HypA is a bacterial hydrogenase maturation factor that helps deliver nickel to hydrogenases. The site considered here comprises the end of a helix, the loop after it and a neighboring strand rich in glutamates.

Target sequence: MHELSIAHALVETALASLPRSGVRRVTAVHLRLGALSGVVRDALEFCYGIATEGTLLSNSVLRIQEVPAVVYCGRCQEEREAGPELILVCPVCGELCGGLRRGKELDLESVEIEVEDDDNPGPGNP

The starting design is a 63-residue minibinder: QNLPDGTRRLISPLNTEEKDGIYHVEMMAFDKNGKLLRRARRTVKSPEEVQIAFRDFIEEVIQ

Predicted structure:
Amino acid sequence: MHELSIAHALVETALASLPRSGVRRVTAVHLRLGALSGVVRDALEFCYGIATEGTLLSNSVLRIQEVPAVVYCGRCQEEREAGPELILVCPVCGELCGGLRRGKELDLESVEIEVEDDDNPGPGNP
Amino acid sequence: QNLPDGTRRLISPLNTEEKDGIYHVEMMAFDKNGKLLRRARRTVKSPEEVQIAFRDFIEEVIQ
């Protein structure tokens, strides 16, 4: 399953980005998801919940920032948000653009963590 | 001085520019209020090393 495999890889990447100690838990993982990534947002969010079970990421929230497809038009010398059907064609001048600048992201942007500090309830410590 | 909240926010903008197999990675960490705690830039030669750079950066922040 495409999104489940992606969710597992994301969780593995996030876990590999965490030190072995000092992190009490992860509260959120921020992902940039390109409009042309081929990944369905809702399916990925569902699979993320499954993939985090039994890990330090359990109960964390996956926060997705969707990134629109952007091309560079050499004729206009400007970046253009791609149209819905002709992603490599400049929507202003009609020229074929040389390539996509944004829109294929599947990137771990950040993690929000709680560090170990005073997680013992010890209000009664003498 | 205040009660520890234990939450830190690590934000690592993916302005990773690959040129000739070299990755330039910029990483920033913020507290829960958006105050910048730490910023680092690393140059690495593989996507796997990008992950290691993130881990090392987070470890530095939480020390």

All structures and binding outcomes here come from computation, not experiment. Each trial mutates the binder and is compared with the parent sequence, the best design so far.

Q: Trial 1 makes P4L/G6T in a binder loop. What happens?

A: Predicted binding is essentially unchanged, and the pair is dropped. P4 has no stable target contact, and G6 only grazes target E114 and D117. The mutant cannot be placed reliably, so its contacts are unknown.

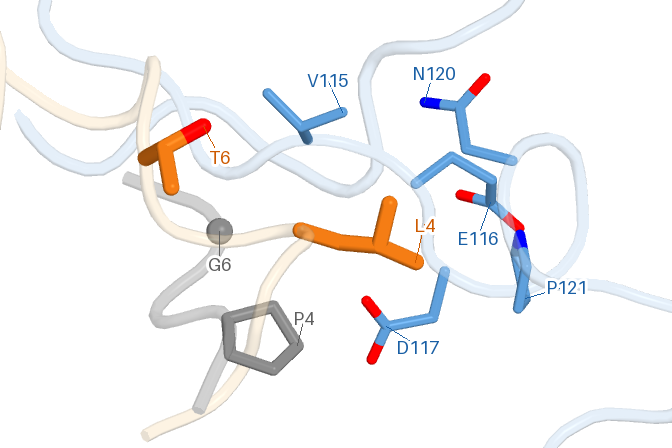
P4L/G6T near target V115, E116 and D117, with old side chains gray, new ones orange and target residues blue. Dashes in these pictures mark polar contacts in a single prediction; only those that persist from model to model count as bonds in the text.

Q: What does L10M, in the binder's first strand, do in trial 2?

A: The modelled interface holds about level, and the parent stays. L10 brushes target S110 and V111. Methionine may be an adequate substitute of similar size and hydrophobicity, though its placement is uncertain.

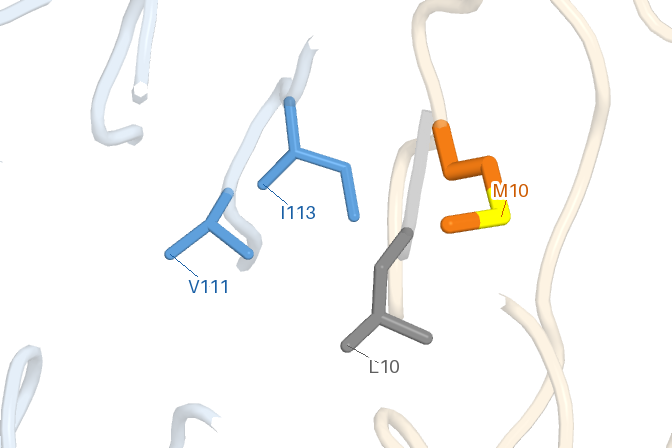
L10M overlaid on the parent's pose, with target V111 and I113.

Q: How does L10A fare in trial 3?

A: It is predicted to weaken binding and is discarded. No dependable pose emerges, but the contrast with methionine suggests that position 10 needs hydrophobic bulk, either for the target or for the binder's own fold.

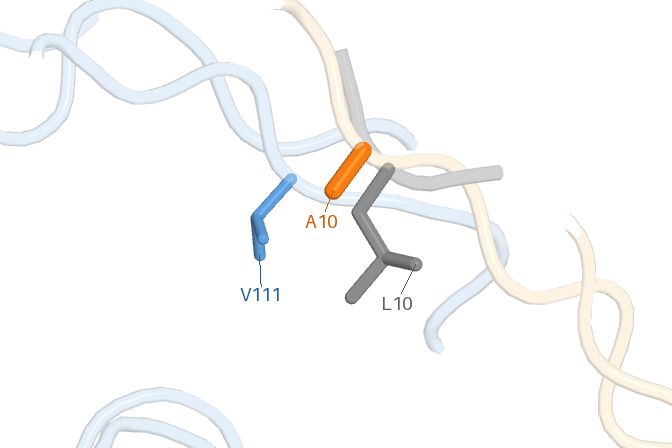
L10A overlaid on the parent's pose, with target V111.

Q: Trial 4 puts I58Y/I62F into the binder's helix. What follows?

A: The pair underperforms in silico and is dropped. I58 rests on target P19, and I62 on target G22 and V115. Aromatic rings may be too bulky here, but the mutant's pose is uncertain and neither mutation is tested alone.

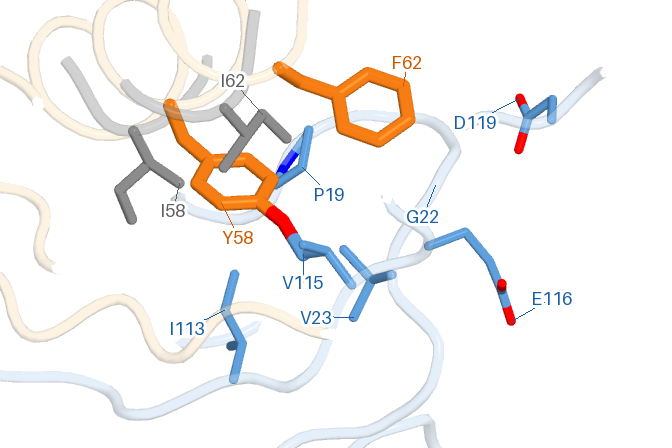
I58Y/I62F with target P19, G22 and V115.

Q: What about R55Y, in the same helix, in trial 5?

A: Predicted binding is reduced, so arginine stays. R55 lies against target S17, L18 and P19. A rigid ring may follow this surface less well than a flexible chain, although there is no reliable pose to confirm that.

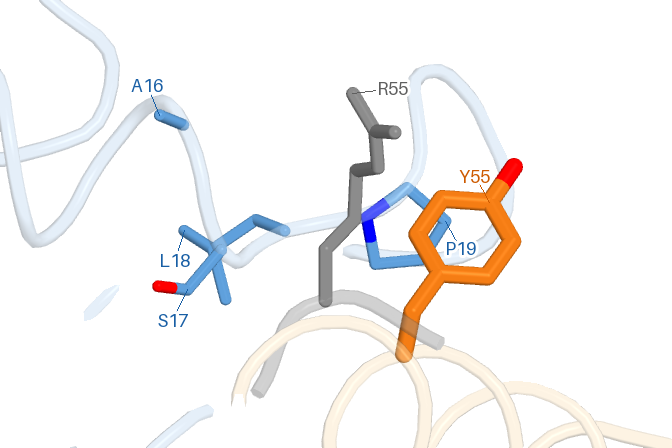
R55Y with target S17, L18 and P19.

Q: Trial 6 tries I11V in the first strand. What is the effect?

A: Predicted binding hardly moves, and the mutation is not kept. I11 skims target E109 and S110, whereas V11 sits against target E112. The new contact brings no clear benefit.

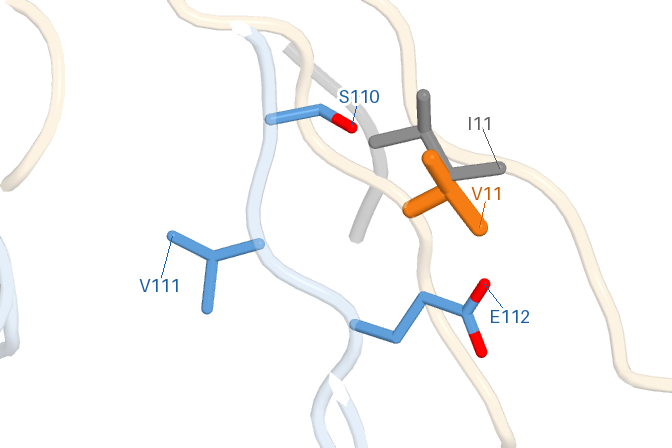
I11V with target S110, V111 and E112, the old binder overlaid on the new pose.

Q: How does R9P/R55I, spanning strand and helix, do in trial 7?

A: The modelled interface deteriorates, and the parent stands. The pair removes the arginine that forms a salt bridge with target E112 and the one covering target S17 to P19. Either could matter, and the mutant's position is unresolved.

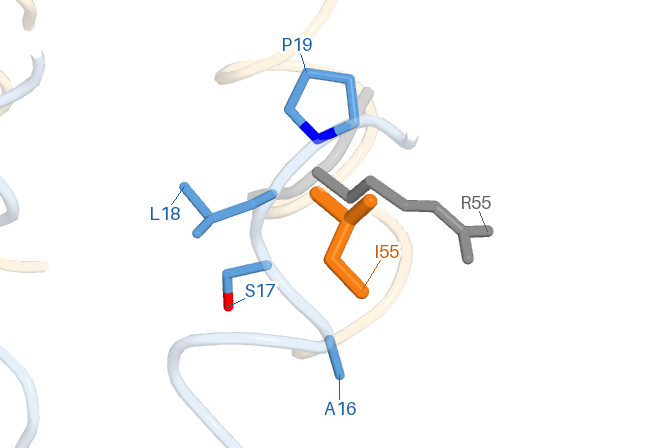
R55I overlaid on the parent's pose, with target S17, L18 and P19.

Q: Trial 8 combines I11T/E17T in the first and second strands. What results?

A: Predicted binding is greatly improved, and this becomes the parent sequence. T11 trades isoleucine's glancing contacts for packing on target E112, while binder position 17 has no lasting target contact before or after. Binder L10 and S12 gain backbone hydrogen bonds with target I113 and V111, respectively, pairing the strands as in a beta sheet. Binder F54 also meets target V111.

Threonine favors strands and may suit the polar surroundings of target E112. Valine reached that residue without benefit, however, so the contact alone is no explanation, and neither mutation can take sole credit.

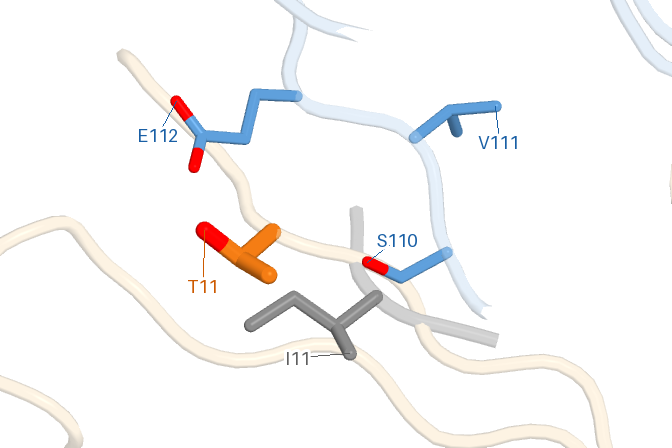
I11T with target S110, V111 and E112, the old binder overlaid on the new pose.

Q: What does R9F/S12N do to the first strand in trial 9?

A: It is predicted to weaken binding sharply and is dropped. R9 lies on target E114, but F9 moves onto target I113. N12 loses serine's backbone bond to target V111 and only grazes target E109. The binder shifts, and although its L3 reaches target V115, its R8 and L10 lose their backbone bonds to target V115 and I113. Broken strand pairing is the likely cause.

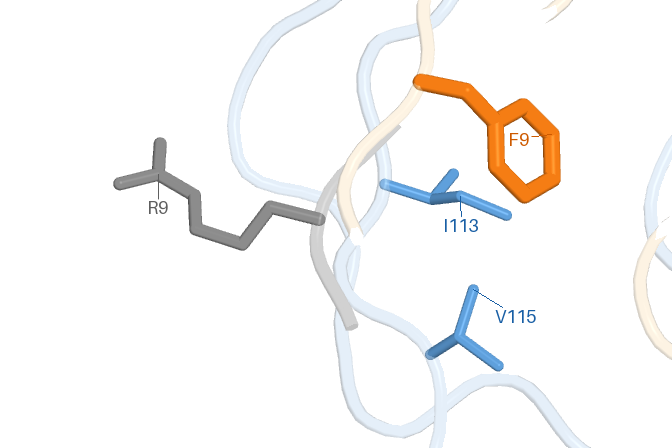
R9F with target I113 and V115, the old binder overlaid on the new pose.

Q: Trial 10 pairs R9P/R41E, in the first and fourth strands. How does it compare?

A: It outperforms the parent in silico and is carried forward. P9 gives up arginine's packing on target E114, only brushing that residue and target I113. Position 41 makes no persistent target contact either way. Binder G6 gains a backbone bond to target D117, and binder T7 settles on target V115.

Proline may help shape the strand, but its effect is not isolated. It also appeared in trial 7, where both the parent and the accompanying mutation differed.

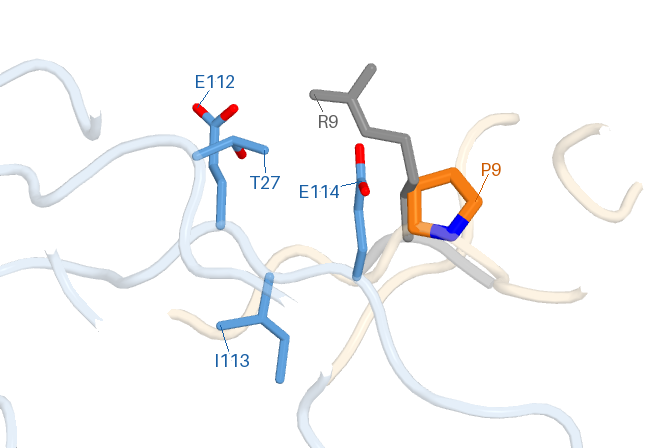
R9P with target E112, I113 and E114.

Q: What comes of the loop mutation L3R in trial 11?

A: Predicted binding is about the same, so leucine remains. L3 leans on target E114, whereas R3 finds no steady partner despite the acidic surface. The leucine contact seems dispensable.

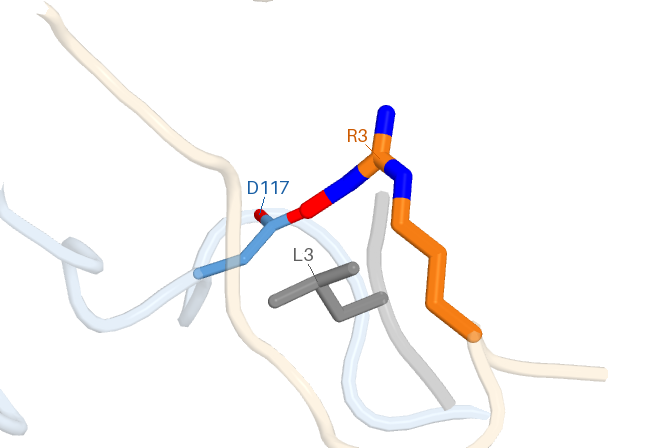
L3R with target D117, the old binder overlaid on the new pose.

Q: Trial 12 makes G6T/P9F, in the loop and first strand. What happens?

A: The modelled interface deteriorates severely, and the pair is discarded. T6 loses glycine's backbone bond to target D117 and merely skims target E114, while F9 presses on target I113. The binder shifts: its L10 meets target S110, but its T7 leaves target R24, and its R8 loses both packing and backbone bonding with target V115. The echo of trial 9 casts suspicion on phenylalanine, though it is never tested alone.

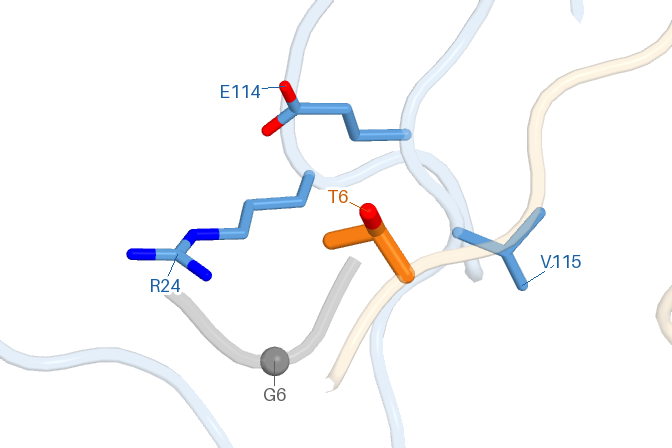
G6T with target R24, E114 and V115, the old binder overlaid on the new pose.

Q: How does S12I, in the first strand, fare in trial 13?

A: Predicted binding is improved, giving a new parent sequence. I12 keeps the backbone bond to target V111 and adds packing against it, while binder L14 gains contact with target L108 and S110. A branched, hydrophobic, strand-favoring residue plausibly suits this valine better than a small polar one. The gain comes despite lost contacts from binder G6, Q51 and F54 to target D117, T13 and L108, respectively.

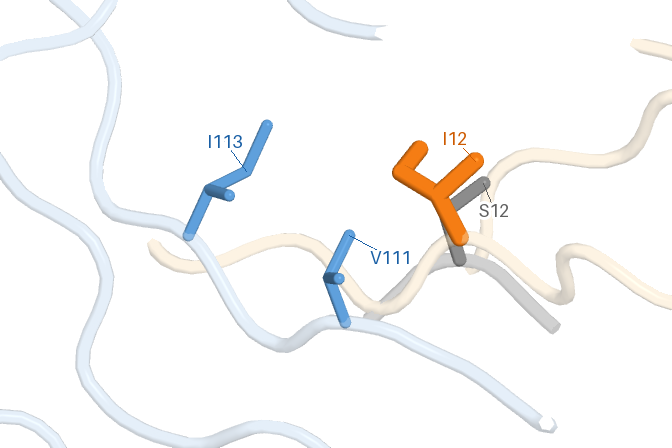
S12I with target V111 and I113.

Q: Trial 14 reverses a helix charge with E59K. What is the result?

A: The modelled interface is no better or worse overall, and E59 stays. Both side chains lie on target P19, probably through their carbon chains, so charge seems to matter little. Added packing of binder I12 on target I113 and binder R55 on target S17 brings no clear gain.

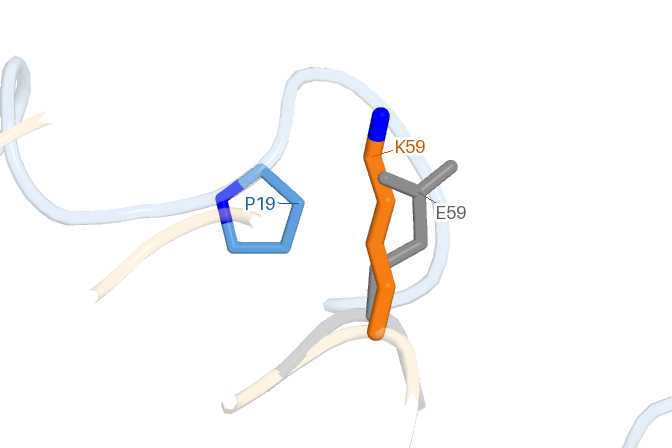
E59K with target P19.

Q: What does N15H/F54Y, in a loop and the helix, do in trial 15?

A: Predicted binding is effectively unchanged, and the parent is retained. H15 touches target E109 as asparagine does, and Y54 covers target S17 as phenylalanine does. Binder R55 adds packing on target S17, but the substitutions largely preserve existing contacts.

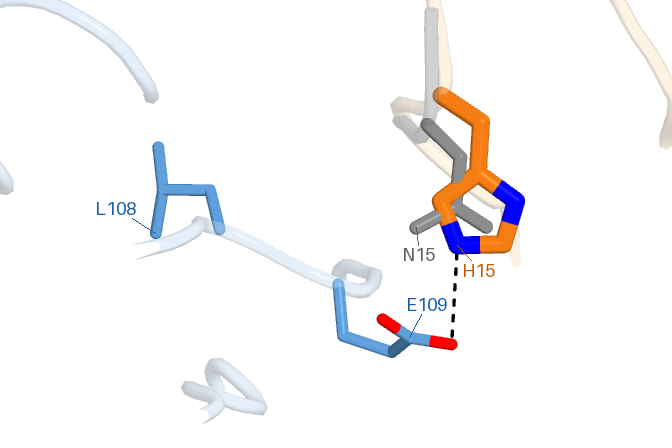
N15H with target L108 and E109.

Q: How does the helix pair F54L/R55Y do in trial 16?

A: It underperforms in silico and is dropped. L54 still meets target S17, and Y55 keeps arginine's contacts while adding packing on that serine. Binder I12 trades packing on target V111 for I113, binder Q51 moves from target A16 to T13, and binder L14 leaves target S110. Binder G6 regains its bond to target D117. These exchanges give no clear explanation, though R55Y alone also lowered predicted binding.

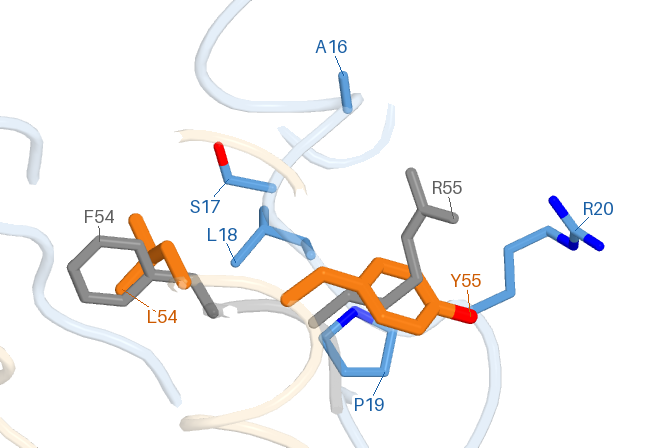
F54L/R55Y with target S17, L18 and P19.

Q: Trial 17 tries G6A/F54Y, in a loop and the helix. What follows?

A: Predicted binding is reduced, and the parent stands. A6 forms a backbone bond with target D117, which glycine only grazes, and Y54 stays on target S17. Binder D5 loses its salt bridge to target R25, and binder L3 and D5 both leave target E114, although for D5 that relieves a like-charge approach. Since F54Y was tolerated alongside N15H, alanine may be disturbing the loop, but this is not isolated.

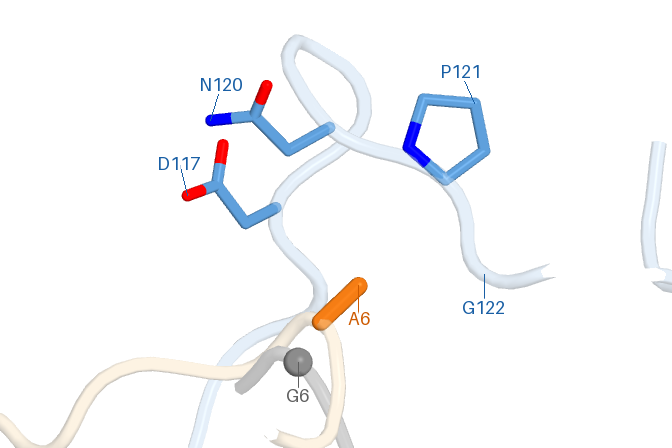
G6A with target D117, N120 and P121.

Q: Which design is best overall?

A: The design from trial 13, carrying R9P/I11T/S12I/E17T/R41E. Its predicted binding is far better than the starting design's, and its interface is modelled with confidence.

Final sequence: QNLPDGTRPLTIPLNTTEKDGIYHVEMMAFDKNGKLLRRAERTVKSPEEVQIAFRDFIEEVIQ

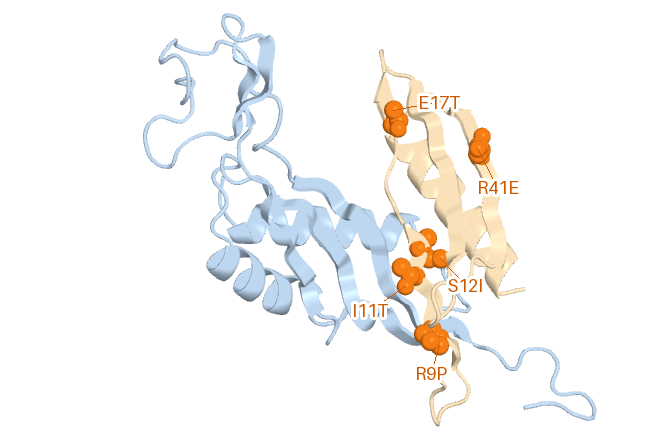
The final complex, with the target pale blue, the binder pale orange and side chains that differ from the start as orange spheres.

Q: What does this target want from a binder?

A: The predictions favor strand pairing, with the backbones of binder R8, L10, I12 and L14 bonded to target V115, I113, V111 and E109, respectively. Position 10 prefers a sizeable hydrophobic side chain, and position 12 a branched hydrophobic one. P9 and T11 are favored along with their companion mutations, E41 and T17. In the preceding loop, binder D5 forms salt bridges with target R24 and R25.

The binder's helix covers target A16, S17, P19 and G22. The predictions favor keeping an aromatic residue at 54, arginine at 55 and isoleucines at 58 and 62, while 59 accepts either charge. They disfavor alanine at 10 and tyrosine at 55. With less certainty, since these were tested only in pairs, they also disfavor phenylalanine at 9, asparagine at 12, replacing G6 once the strands are paired, and aromatic rings at 58 and 62.